# Minibinder design against an ANTAR domain-containing protein

Target, an ANTAR domain-containing protein from unclassified Streptomyces: MLPARRRAADAACERAERSASAELEEQVEQLKEAVTSHAVIDQAIGVVIAVGGIRPAEAWDVLREISMRTNTGLRLVARRLIAWPRTQELDPVIRAELERQLAQRREAADPVATEPG

Starting binder: PSELEKLILLHLEIYNILGENPEIFKKEIKEILDELDKEELKIFRNALRIAKGIPEFTEKMAKEEGEPIEEVKKKKKEVEIGFKVLEEKEAQ

All structures and outcomes here were computed predictions, and none was tested experimentally.

## Helix 3 beside target Asp42

In step 1, predicted binding after p.Thr58Arg was stronger. The binder's threonine had only grazed target Asp42, whereas arginine formed a salt bridge with it and rested against both Asp42 and His38. Its longer reach and positive charge probably suited this acidic spot. The variant became the running best.

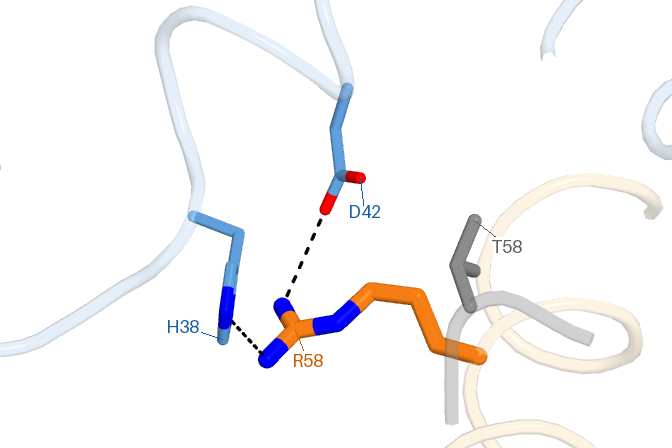
The p.Thr58Arg site, with the old side chain in gray, the new one in orange, and target His38 and Asp42 in blue. These views use one predicted model apiece and draw its polar contacts as dashes; a bond that most other predictions lack is treated as absent in the text.

## Helix 1 around target Pro85

Step 2 paired p.Leu12Phe with p.Glu40Asp, which left modelled binding about the same. Phenylalanine kept leucine's contacts with target Gln43 and Ile82 and added Val47 and Pro85, while binder position 40 stayed off the interface. The wider contact brought no evident gain, and neither replacement was kept.

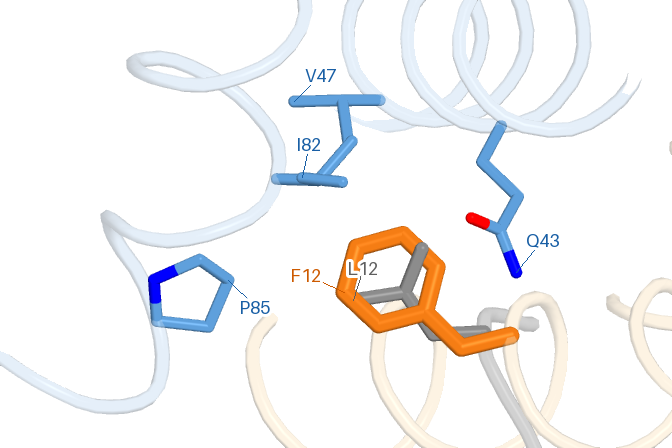
The p.Leu12Phe site with target Gln43, Val47, Ile82 and Pro85.

In step 3, the sequence containing p.Glu5Gln and p.Ile8Leu was predicted to bind more tightly. Glutamate had hardly reached target Gln88, but glutamine hydrogen-bonded to it and to the backbone of Pro85. Leucine retained isoleucine's contacts with target Val47 and Pro85 and added Val51. Either the polar bonds or the extra nonpolar packing could have helped, and both replacements entered the running best.

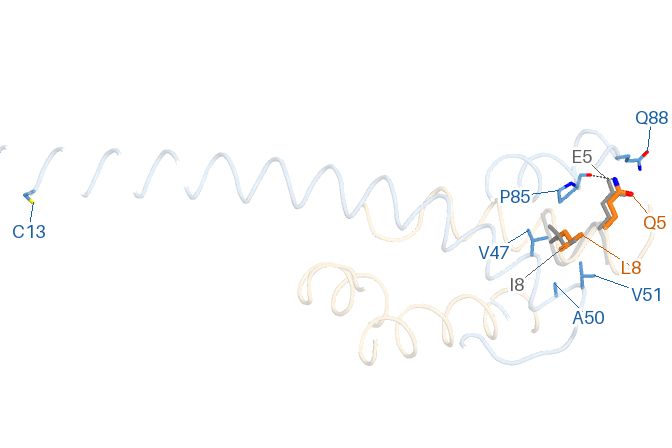
The p.Glu5Gln and p.Ile8Leu sites with target Val47, Val51, Pro85 and Gln88.

## Helix 3 along target Ile49 and Trp60

For the p.Ile50His and p.Glu64His variant of step 4, computed affinity declined sharply. Binder Ile50 had covered target Gly46, Ile49 and Ala50, while histidine touched only Ile49. Binder His11 also lost its hydrogen bond to the backbone of target Gln43. Position 64 had no lasting contact either way, so a polar ring on a nonpolar patch seemed the likelier cause. The pair was dropped.

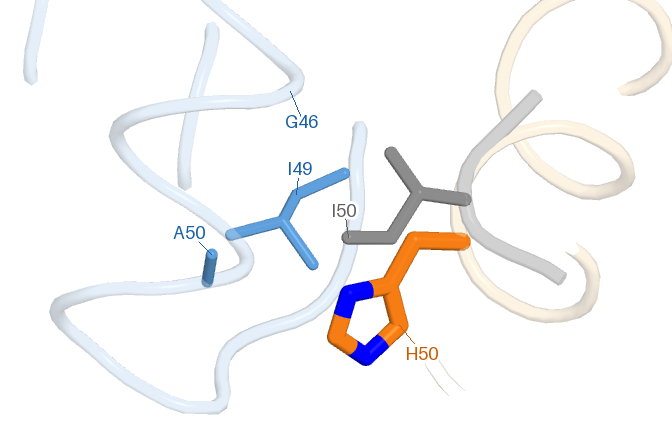
The p.Ile50His site with target Gly46, Ile49 and Ala50.

In step 5, predicted binding after p.Leu4Ile and p.Phe57Val was much weaker. Binder position 4 still met target Ala50. Valine kept phenylalanine's contacts with target Pro56 and Trp60 but lost Ala57, and binder Ile54 separated from target Ile49. Removing the broad ring may have loosened the packing, although neither replacement was tested alone. The running best stood.

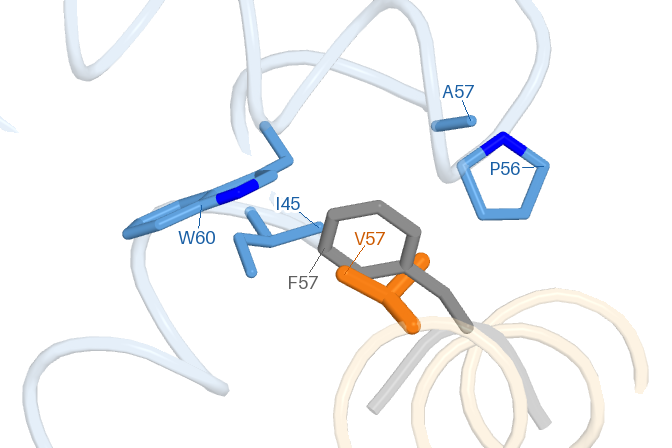
The p.Phe57Val site with target Ile45, Pro56, Ala57 and Trp60, the old binder overlaid on the new pose.

Step 6 combined p.Ile50Leu and p.Ile54Thr, which greatly worsened modelled binding. Together the isoleucines had covered target Asp42, Ile45, Gly46, Ile49 and Ala50. The variant could not be placed reliably, so its contacts were unknown. Altered branching at position 50 or a hydroxyl at 54 might have disturbed the largely nonpolar fit. Both were discarded.

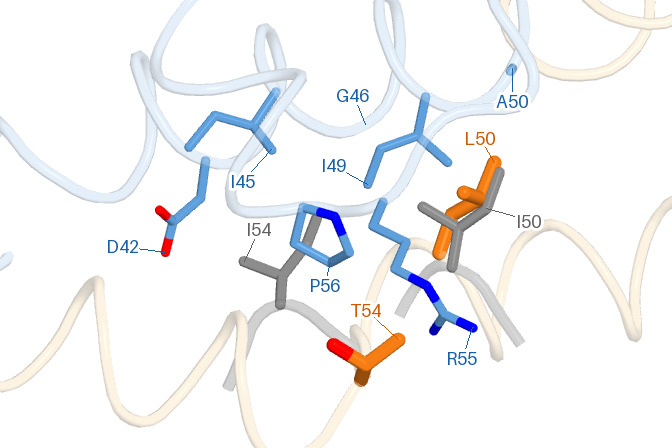
The p.Ile50Leu and p.Ile54Thr variant overlaid on the earlier pose, with target Asp42, Ile45, Gly46, Ile49 and Ala50.

## Helix 1 from target Arg86 to Gln43

In step 7, the sequence containing p.Leu9Phe and p.Glu65Arg was predicted to bind about as tightly as the running best. Phenylalanine lay against target Pro85 and Arg86 as leucine had, and arginine gave up glutamate's faint contact with target His38 and Trp60. Binder Gln5 lost its bond to target Pro85, and binder Leu8 left target Val51, at no clear net cost. The pair was not kept.

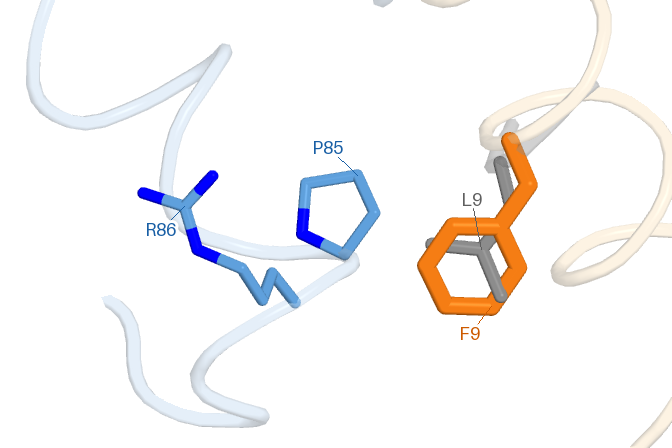
The p.Leu9Phe site with target Pro85 and Arg86.

For the p.His11Met and p.Phe57Val variant of step 8, expected affinity fell steeply. Methionine touched target Gly46 and Val47 but lacked histidine's bond to the Gln43 backbone. Valine met target Ile45 and Pro56 while losing Ala57 and Trp60, and binder Ile54 lost target Ile45 and Ile49. New hydrogen bonds elsewhere did not compensate, and the variant was dropped. Its shared replacement with step 5 cast suspicion on Val57 without isolating it.

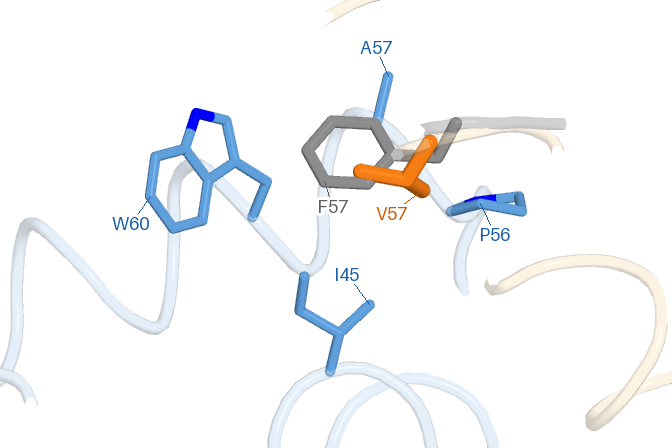
The p.Phe57Val site with target Ile45, Pro56, Ala57 and Trp60, the old binder superposed on the new pose.

## Both helices along target Asp42 to Ala50

In step 9, predicted binding after p.Ile54Lys was far weaker. Isoleucine had rested on target Asp42, Ile45 and Ile49, and no dependable arrangement emerged with lysine. Despite the nearby aspartate, a long, charged side chain probably fitted poorly beside the target's isoleucines. The running best kept Ile54.

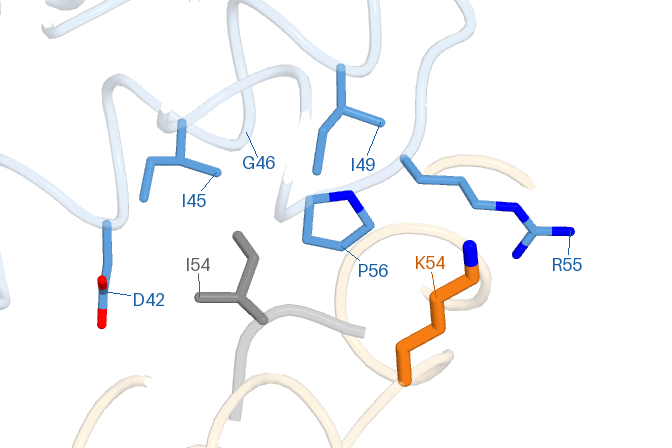
The p.Ile54Lys variant overlaid on the earlier pose, with target Asp42, Ile45, Gly46 and Ile49.

Step 10 introduced p.Leu12Ile and p.Glu71Arg, which worsened computed binding. Isoleucine still touched target Ile82 and Pro85 but exchanged packing against Gln43 for a hydrogen bond from its own backbone. Binder Arg58 lost its packing against target Asp42, while position 71, on binder helix 4, stayed out of contact. These mixed changes did not clearly explain the decline. Neither replacement was retained.

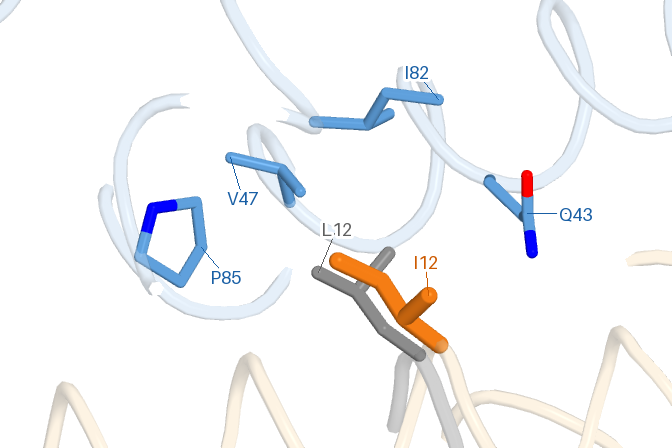
The p.Leu12Ile site with target Gln43, Val47, Ile82 and Pro85.

In step 11, the sequence containing p.His11Phe and p.Arg49Tyr was predicted to bind more tightly. Phenylalanine gave up the hydrogen bond to the backbone of target Gln43 and instead lay against that residue as well as Gly46. Glycine leaves the helix surface open, which may have suited a flat, nonpolar ring. Binder position 49 had no persistent contact before or after, though an indirect contribution remained possible. Both replacements joined the running best.

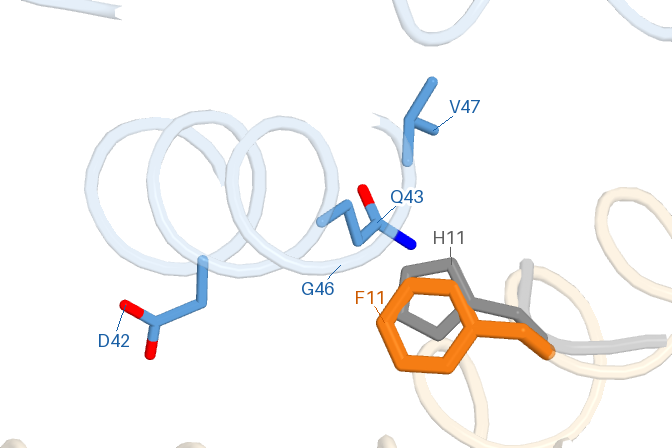
The p.His11Phe site with target Asp42, Gln43, Gly46 and Val47.

For the p.Ile54Arg variant of step 12, modelled affinity dropped sharply. Isoleucine had contacted target Asp42 and Ile45, whereas arginine yielded no trustworthy placement. As with lysine, the cost of burying a long, charged group apparently outweighed any attraction to Asp42. The running best was unchanged.

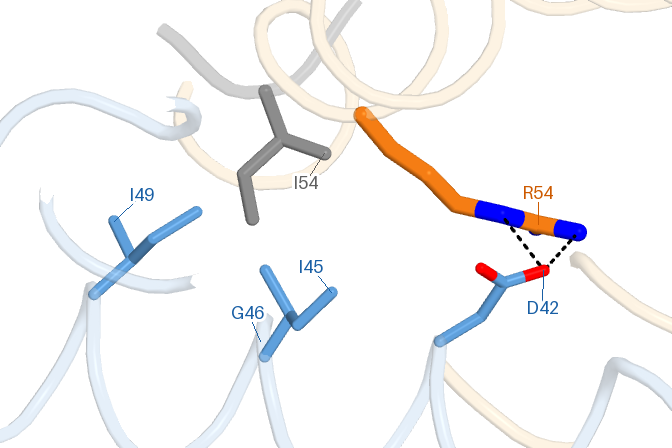
The p.Ile54Arg site with target Asp42, Ile45, Gly46 and Ile49.

In step 13, predicted binding after p.Leu9His and p.Ile50Tyr was much weaker. Histidine gained a hydrogen bond to the backbone of target Pro85 but lost Arg86. Tyrosine kept target Ile49 and Ala50 but lost Gly46. Its ring may have fitted less snugly than isoleucine, though either replacement could have contributed. Both were set aside.

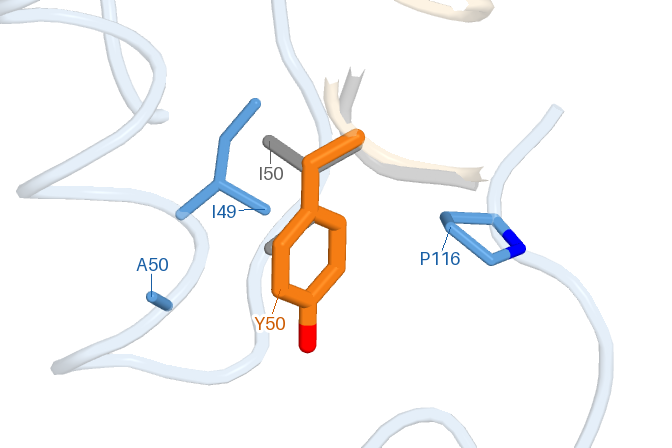
The p.Ile50Tyr site with target Ile49 and Ala50, the old binder overlaid on the new pose.

Step 14 paired p.Ile54Val with p.Pro55Leu, which improved computed binding. Valine preserved the contacts with target Asp42 and Ile45, and binder position 55 remained off the interface. Binder Phe57 gained target Ile45, while binder Arg58 and Glu67 hydrogen-bonded to target His38. The smaller valine may have allowed closer seating, or removing proline may have steadied helix 3. Both were carried forward.

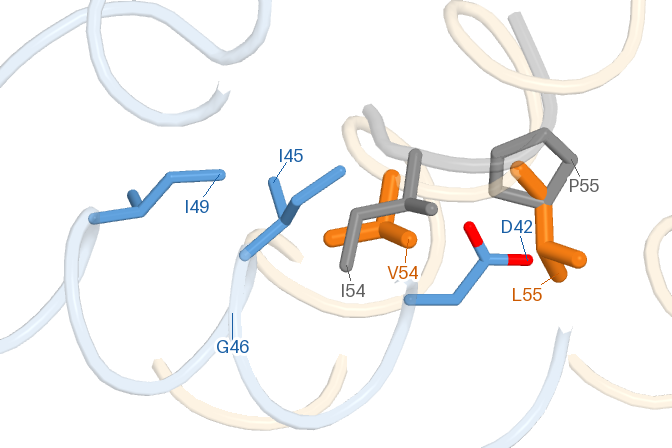
The p.Ile54Val and p.Pro55Leu sites with target Asp42, Ile45, Gly46 and Ile49.

In step 15, the sequence containing p.Ile50Leu and p.Val54Tyr was expected to bind more loosely. Tyrosine added a hydrogen bond to target Asp42 and reached Ile49, but leucine lost target Ala50. Binder Leu4, Leu7 and Phe57 also lost target Val51, Ala50 and Ile45, respectively, suggesting that the new shapes disturbed the seating of both helices. The running best stood.

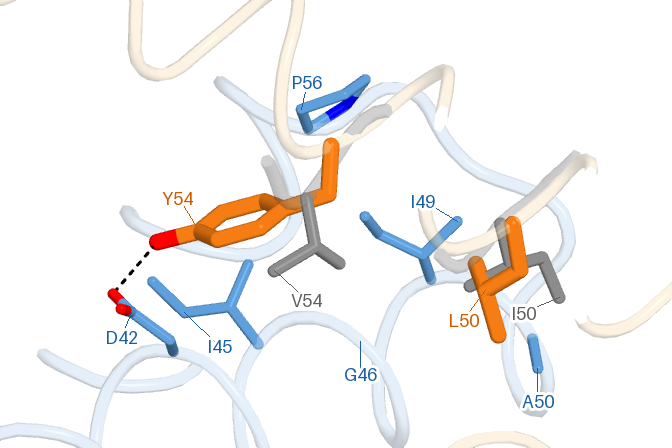
The p.Ile50Leu and p.Val54Tyr sites with target Asp42, Ile45, Ile49 and Ala50.

## The edges at target Gln88 and His38

For the p.Gln5Leu and p.Arg58Thr variant of step 16, predicted affinity held roughly steady. Leucine traded hydrogen bonds with target Pro85 and Gln88 for packing against Pro85. Threonine lost target His38 and the salt bridge, but touched and hydrogen-bonded to Asp42, which it had only grazed in the starting design. The new contacts may have offset the losses. Neither replacement was kept.

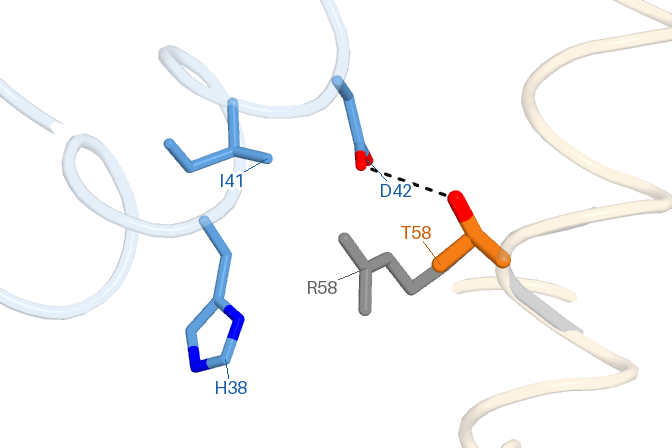
The p.Arg58Thr site with target His38, Ile41 and Asp42.

## The whole interface

The overall best came from step 14, with far better predicted binding than the start and a confidently modelled interface. It carried p.Glu5Gln, p.Ile8Leu, p.His11Phe, p.Arg49Tyr, p.Ile54Val, p.Pro55Leu and p.Thr58Arg.

Final binder: PSELQKLLLLFLEIYNILGENPEIFKKEIKEILDELDKEELKIFRNALYIAKGVLEFREKMAKEEGEPIEEVKKKKKEVEIGFKVLEEKEAQ

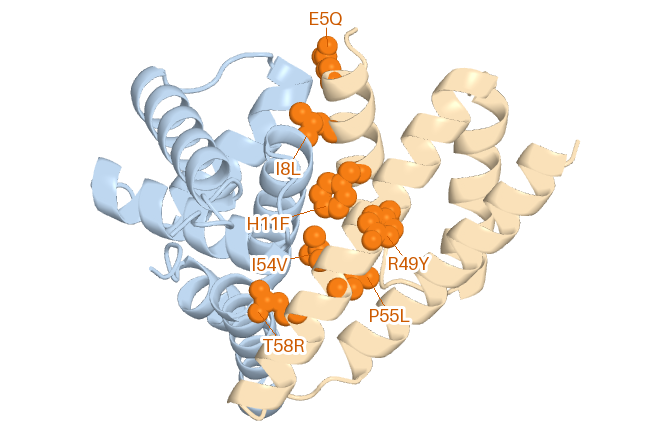
The final complex, with the target in pale blue, the binder in pale orange and side chains differing from the start as orange spheres.

On binder helix 3, the predictions favored closely fitted nonpolar side chains: Ile50 over target Gly46, Ile49 and Ala50, valine or isoleucine at 54 beside target Asp42 and Ile45, and Phe57 against target Ile45, Pro56, Ala57 and Trp60. Binder Arg58 helped beside target His38 and Asp42, although threonine served about as well in a later design carrying Leu5.

On helix 1, they favored leucines at 4, 7, 8, 9 and 12 across the target surface around Val47, Ala50, Val51, Ile82 and Pro85. Binder Phe11 and Tyr15 lay over target Gln43, and binder Gln5 supplied hydrogen bonds at the edge. Phenylalanine appeared tolerable at 9 or 12.

The clearest thing to avoid was a long, positively charged residue at binder position 54. Variants with threonine or tyrosine there, valine at 57, isoleucine at 12, or histidine, leucine or tyrosine at 50 were also disfavored, though always alongside another replacement. Extra hydrogen bonds did not reliably rescue predicted binding when nonpolar packing was lost.